Side-chain replacements in a minibinder against a bacterial ABM domain-containing protein

The site on this bacterial ABM domain-containing protein posed a mixed chemical problem. A binder had to cover nonpolar methionine, proline and isoleucine side chains while accommodating exposed backbone, polar amides and charges of both signs.

Target sequence: MIVTVVDIYVKSEKIDEFIEATTLNHKSSVMEEGNLRFDFLQDRSKPNHFLLYEAYESEDAAAAHKKTDHYLKWKSTVESWMERPRIGTQTNVIEPSDIASWKR

Starting binder, 72 residues: MEGRTKEEKIEWFRLEIANIEEKQKQASAGYKMLKASGKLTDKLNKNFQGLFRDLDEELQDAQARLKEALNE

A model of the two together, with the target as the first chain:
């Protein structure tokens, strides 16, 4: 199981567009084989700061996500709206330690 | 990268590369520390090898995109 937290900063004038585009990417991403979570979160204190909380059953499933049409379309669409390159942090899962607890 | 000049694209990819390289440096240091202290479990080692592979792929992609921007 691989869990990644992605930090994204968006140009203020593109916040609504980013939410719309990333909502579509979320809807497709949660239907992928091996996806456990794809949570899309906004920082309450910084409306232009977003987090993606991504969980996949395996590294192969996580790699397959980056080859999907919805990911590639999302990436090409939203890159021009970001203030800086997004930063992904891979994590070791301490809790929940059971994969069944990650399933929706 | 709509609306960005050639120079803005170059700075974007250079920043992305710097971020990836800093993560590689931090991961390598953490790996060596855990190995030297006897705390590198088989699970942690597998996770580090996955992380190293992913960071290398990200670096290669960012470097290729920088090369494309330099050639515009």
């Amino acid at each position: 199981m691989i869990v990644t937290v992605v930090d994204i900063y968006v140009k203020s004038e593109k916040i609504d567009e980013f939410i719309e585009a990333t909502t579509l990417n979320h809807k497709s991403s949660v239907m992928e084989e091996g996806n456990l979570r794809f949570d899309f979160l906004q920082d309450r204190s910084k409306p232009n700061h977003f987090l993606l909380y991504e969980a996949y059953e395996s590294e192969d499933a996580a790699a397959a996500h980056k080859k999907t049409d919805h990911y590639l379309k999302w990436k090409s669409t939203v890159e021009s709206w970001m203030e800086r390159p997004r930063i992904g942090t891979q994590t070791n899962v301490i809790e929940p330690s059971d994969i069944a607890s990650w399933k929706r | 990268m709509e609306g960005r000049t050639k120079e803005e694209k170059i700075e974007w990819f250079r920043l992305e590369i710097a971020n990836i390289e800093e993560k590689q440096k931090q991961a390598s240091a953490g790996y060596k520390m855990l190995k030297a202290s006897g705390k590198l479990t088989d699970k942690l080692n597998k996770n580090f090898q996955g992380l190293f592979r992913d960071l290398d792929e990200e670096l290669q992609d960012a470097q290729a995109r920088l090369k494309e921007a330099l050639n515009e």

All structures and binding outcomes described here were computed, not measured. Each trial was built on and compared with the best design so far, termed the reference. Replacements always refer to the binder.

1. E2Q+D54A+E58K removed three acidic groups. E2 had grazed target S80, D54 had hydrogen-bonded to target Q90 near the like-charged target E59, and E58 had grazed target K66. Predicted affinity declined from the reference. No reliable binding arrangement emerged, so the cause remained unclear.

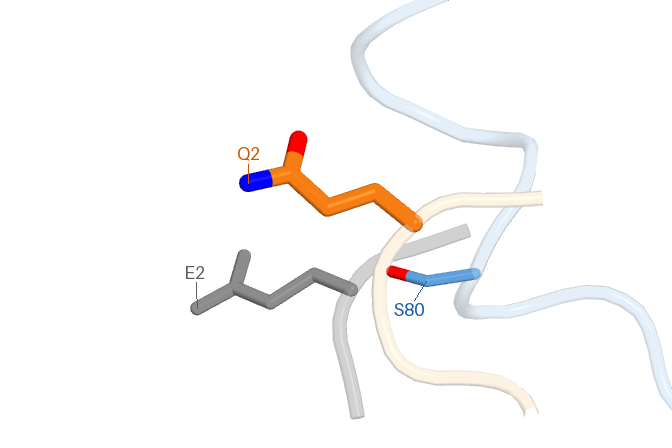
E2Q beside target S80, with the old side chain gray, the new one orange and target residues blue. Dashes in these pictures mark polar contacts in a single prediction; some don't hold up in repeat predictions, and the text doesn't count them.

2. E2G+R4K+L44A altered R4, which had hydrogen-bonded to the target backbone at E79 and M82 and lain near target S80 and K11. E2 and L44 had only brushed target S80 and N92, respectively. Modelled affinity was greatly diminished, and placement was uncertain. Lysine may have failed to reproduce arginine's hydrogen bonds, but its effect was not isolated.

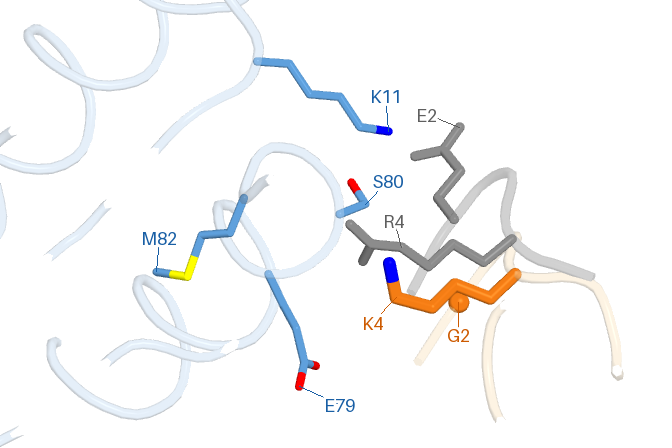
R4K and E2G with target K11, E79, S80 and M82.

3. K23D+K39E+E72Q changed K23, a hydrogen-bond donor to the backbone of target G88, and two loop residues without steady target contacts. The binder was predicted to bind far less avidly. Its position was unresolved, although aspartate's inability to donate that bond offered a plausible explanation.

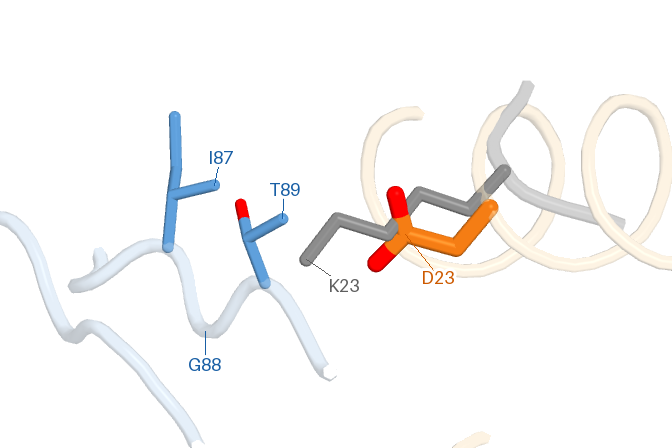
K23D with target I87, G88 and T89.

4. E58D shortened an acidic side chain in helix 2 that had lightly touched target K66. This form performed better in the prediction and became the reference. D58 still only grazed K66, while binder K23 moved its hydrogen bond from target G88 to T89. These contacts did not clearly explain the gain.

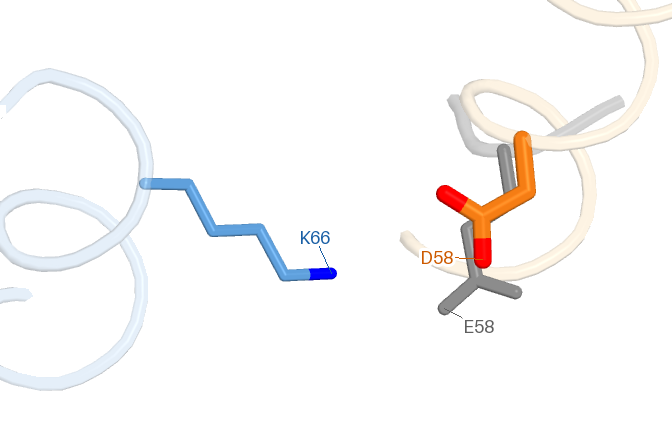
E58D with target K66.

5. L15E introduced a charge in helix 1, where leucine had rested on target P85. The predicted interaction was essentially unaffected, and the replacement was not kept. E15 still lay against P85, and binder D58 gained a salt bridge to target K66. Glutamate's methylene groups apparently sufficed to cover the proline.

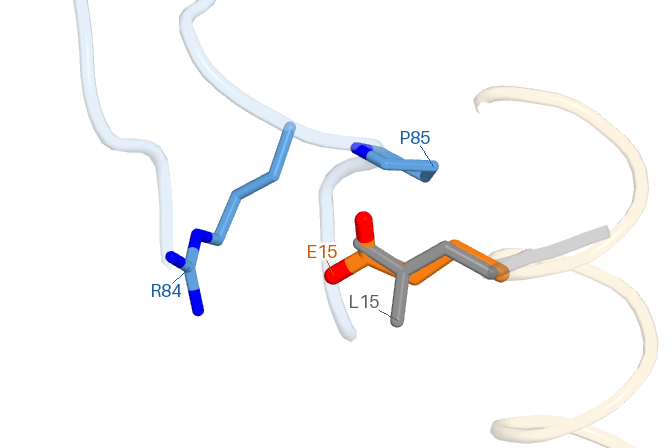
L15E with target R84 and P85.

6. W12F+L51M+D61E changed W12, which had covered target M82, R84 and P85, L51, which had rested on target Q90, and D61, which had lacked a steady partner. Adding them made computed binding little different, and the reference stood. F12 and M51 preserved the packing. Binder E61 and D58 formed salt bridges with target K75 and K66, respectively, while binder R53 lost its bridge to target E59. Gains and losses may have cancelled.

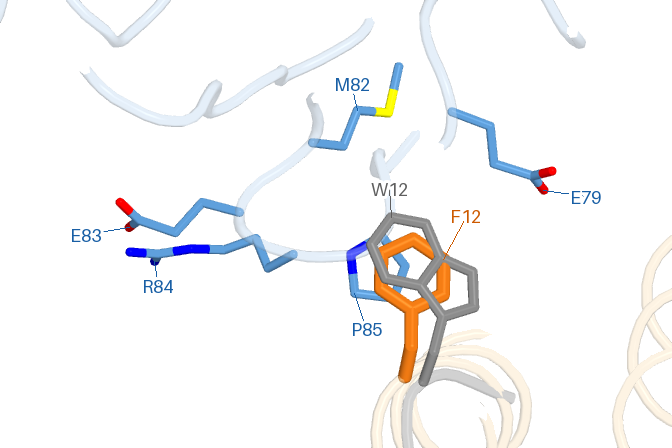
W12F with target M82, R84 and P85.

7. E2F+L15V+N19F replaced the marginal contact with target S80 and two helix 1 residues, L15 on target P85 and N19 on target I87. Predicted affinity fell steeply, with no dependable placement. Valine's shorter reach or crowding by F19 could have contributed.

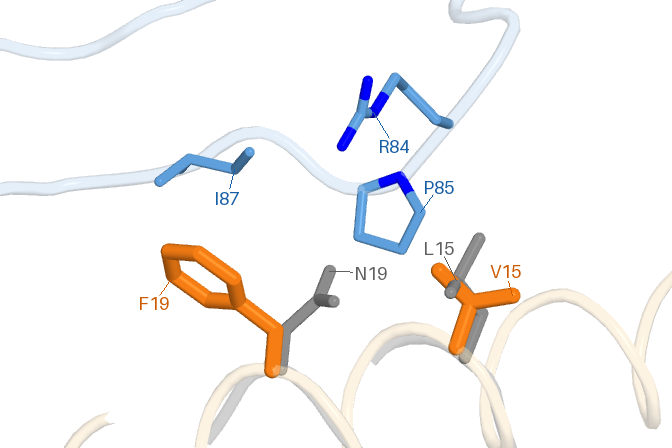
N19F and L15V with target R84, P85 and I87.

8. W12F+L15E+E16A changed three helix 1 residues surrounding target P85, with W12 also covering target M82 and R84. Modelled affinity improved, and all three were carried forward. Each still touched P85, E15 formed a salt bridge with target R84, and binder F12 and F13 reached target E79. Binder D54 and D58 both paired with target K66, although binder R4 lost one backbone hydrogen bond. Since L15E alone had been neutral, smaller neighbours may have helped it reach R84.

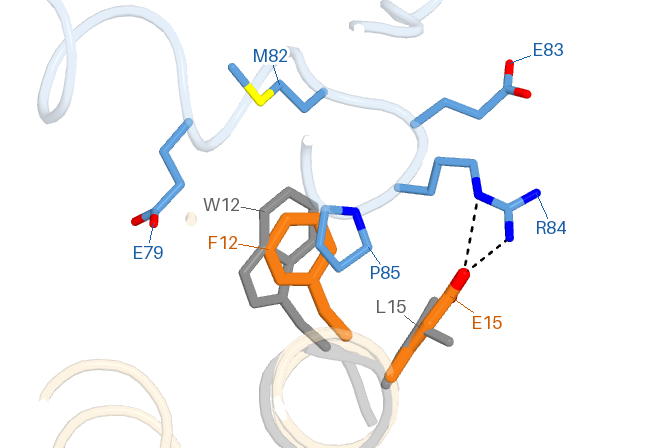
W12F and L15E with target E79, M82, R84 and P85.

9. E2R+F12W+K23R altered E2 beside target S80, F12 on target E79, M82, R84 and P85, and K23, hydrogen-bonded to target T89. The binder was expected to bind far less avidly. R23 bonded to the backbone of target G88 and binder R4 regained contacts, but W12 and F13 missed target E79, and binder N19 left target I87. Larger side chains may have displaced helix 1.

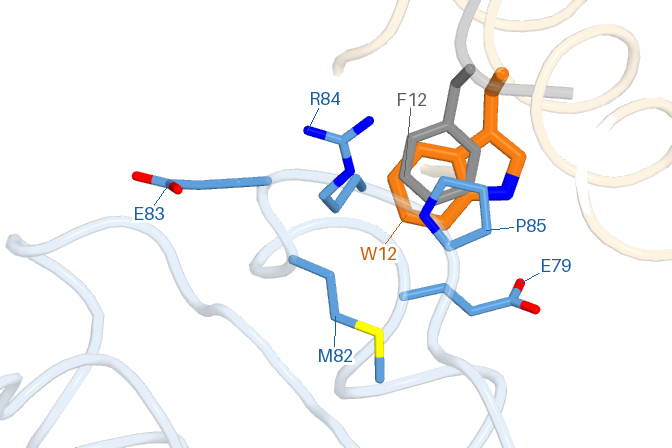
F12W with target E79, M82, R84 and P85.

10. E2K+D58E+R65K changed E2 near target S80 and two salt-bridging residues, D58 with target K66 and R65 with target E79. This form performed far worse in the prediction and could not be placed reliably. Positions 58 and 65 kept their charges, suggesting that side-chain geometry or the charge reversal at position 2 mattered.

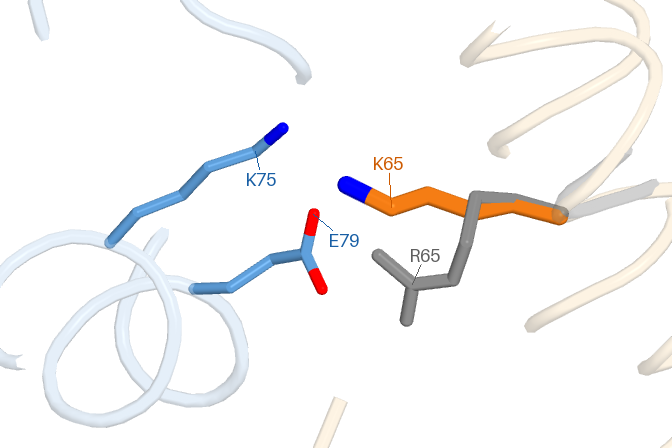
R65K laid onto the earlier design's pose, with target K75 and E79.

11. F12L+L51R+D58W replaced F12 on the patch around target M82, L51 on target Q90 and D58, the partner of target K66. The computed interaction was strongly disfavoured, leaving new contacts uncertain. Losing both an aromatic ring and a charge pair was a possible cause.

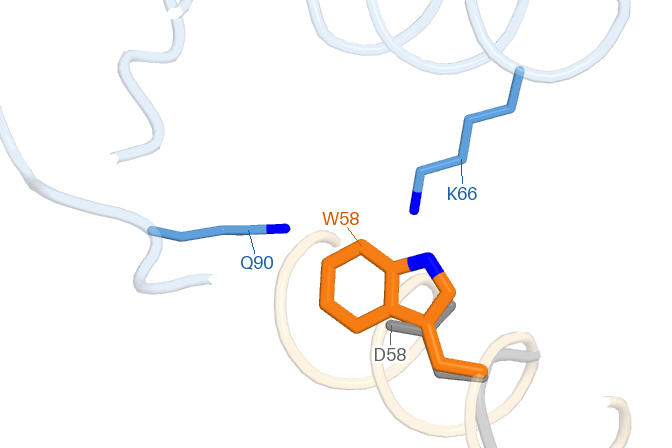
D58W laid onto the earlier design's pose, with target K66 and Q90.

12. F12M+A16L altered two residues that had shared target P85, with F12 also reaching target E79, M82 and R84. Adding them made predicted binding much weaker, and no clear arrangement emerged. Flexible methionine may have replaced the ring poorly, or leucine may have crowded the proline.

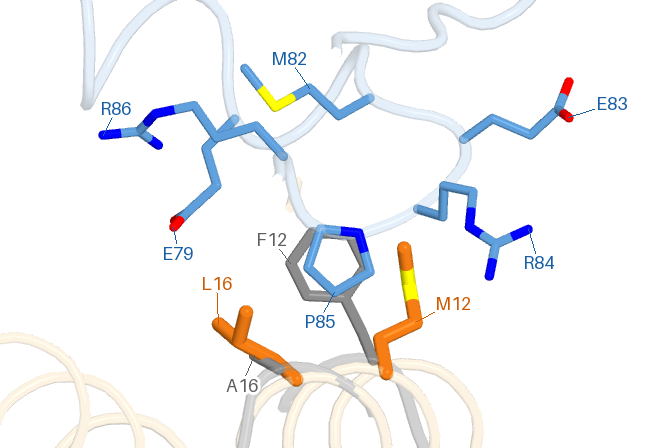
F12M and A16L laid onto the earlier design's pose, with target M82, R84 and P85.

13. F12Q+K23Y+D54Q replaced the ring on the target's M82 patch, the hydrogen-bond donor to target T89, and the acid engaging target K66 and Q90. Predicted affinity dropped sharply, and the binder's position was uncertain. Disturbing three contact regions at once probably removed too much support.

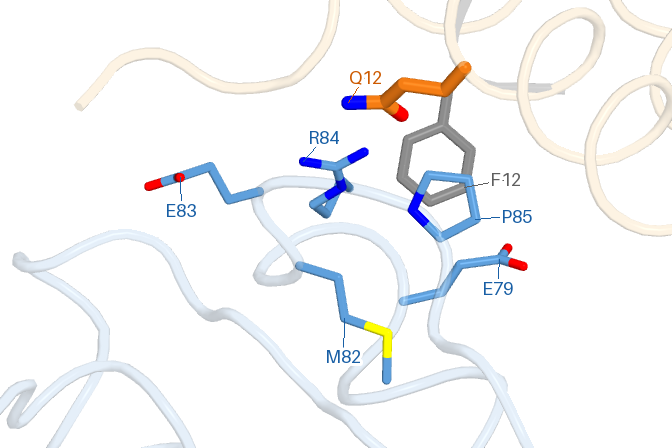
F12Q laid onto the earlier design's pose, with target M82, R84 and P85.

14. E2I+A16L placed large aliphatic groups where E2 had grazed target S80 and A16 had met target P85. Modelled affinity was greatly diminished. Both contacts persisted, but binder F13, N19 and D54 lost their respective interactions with target E79, I87 and K66. Leucine may have shifted the binder, though it was not tested alone.

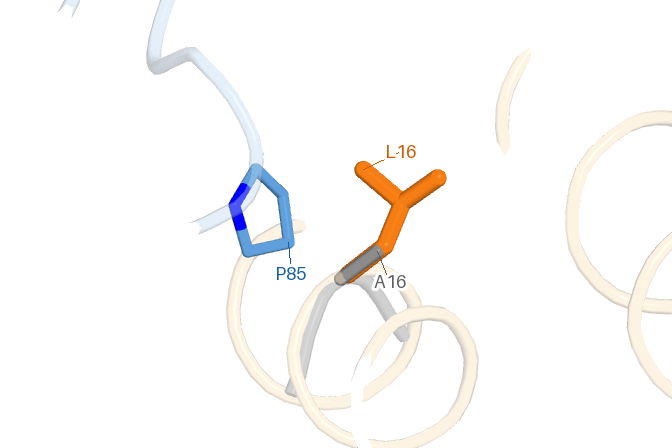
A16L with target P85.

15. E2S changed only the loop residue that had brushed target S80. The binder was predicted to bind far less avidly. S2 touched S80 just as lightly, so the contacts did not explain the loss. This sensitivity meant that position 2 could have contributed to every earlier decline involving it.

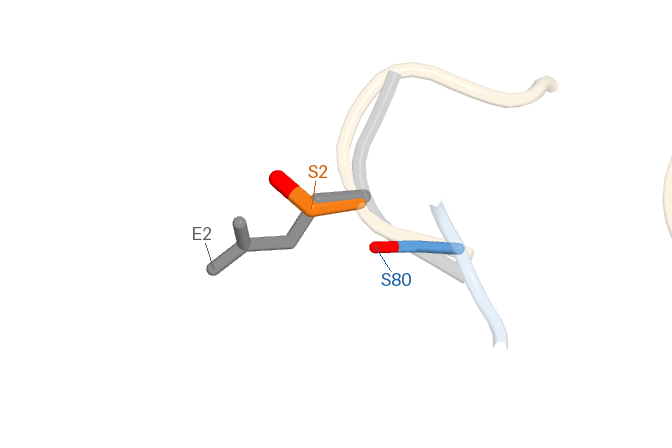
E2S with target S80.

16. E15S+R65V replaced the salt-bridge partners of target R84 and E79, respectively. This form performed far worse in the prediction. S15 retained only target P85, V65 had no steady partner, and binder F12 left target E79. Losing the two charge pairs was the likely cause, with their shares unknown.

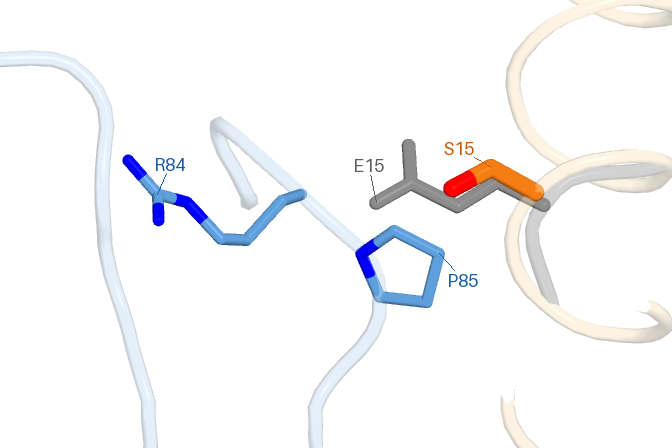
E15S with target R84 and P85.

17. K23Q+D61E changed K23, hydrogen-bonded to target T89, and D61, which in this reference paired with target K75. The computed interaction was favoured, and the variant became the reference. Q23 bonded to the backbone of target G88 and E61 kept the K75 bridge, while binder F12 and F13 left target E79 and binder D54 lost its bridge to target K66. A neutral amide may have suited the backbone, or the longer acid may have reached K75 more easily.

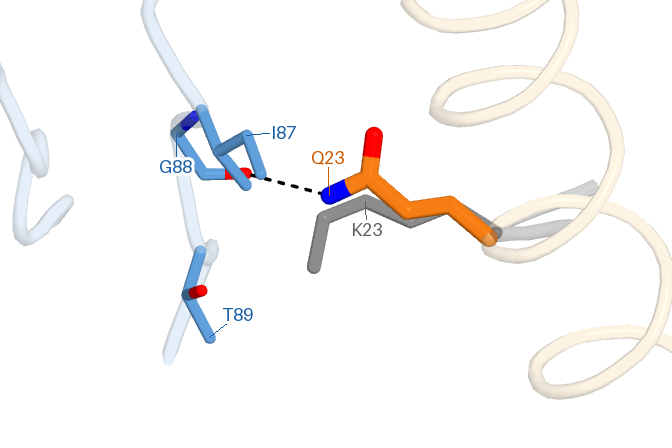
K23Q with target I87, G88 and T89.

18. R65Y replaced the helix 2 arginine that had paired with target E79. Adding it made predicted binding weaker, and it was not kept. Y65 only brushed target K75, so the lost salt bridge probably accounted for the decline.

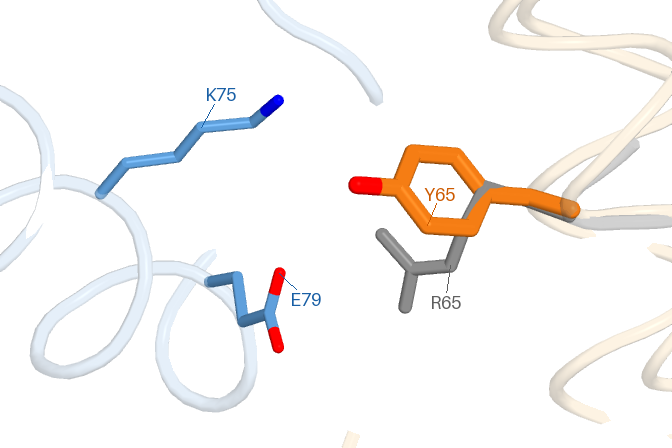
R65Y with target K75 and E79.

The best design came from trial 17 and carried W12F+L15E+E16A+K23Q+E58D+D61E. It was predicted to bind far better than the starting binder, with a confidently modelled interface.

Final sequence: MEGRTKEEKIEFFREAIANIEEQQKQASAGYKMLKASGKLTDKLNKNFQGLFRDLDEDLQEAQARLKEALNE

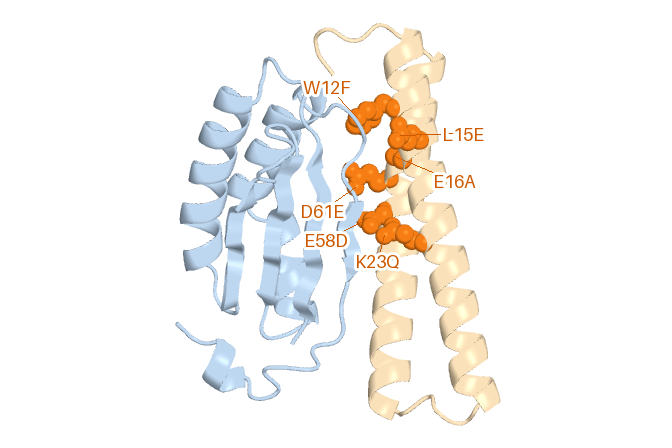
The final complex, with the target pale blue, the binder pale orange and side chains differing from the start as orange spheres.

The predictions favoured compact packing by helix 1 around target M82, R84 and P85, using phenylalanine at binder position 12, glutamate at 15 and alanine at 16. These were supported as a set. Farther along, binder N19 covered target I87, and a neutral hydrogen-bonding amide at 23 met the backbone of target G88.

On helix 2, they favoured the short acid aspartate at 58 near target K66, glutamate at 61 facing target K75, and arginine at 65 facing target E79. Binder N47, L51, R53 and D54 maintained contacts with target N92, Q90 and E59, and binder R4 held the backbone of target M82, although none was tested alone.

The predictions argued against replacing binder E2, despite its marginal contact, and against removing the positive charge at 65. Bulk at 16, nonaromatic residues at 12 and loss of the acid at 54 also accompanied weaker predicted binding, but only in combination with other replacements.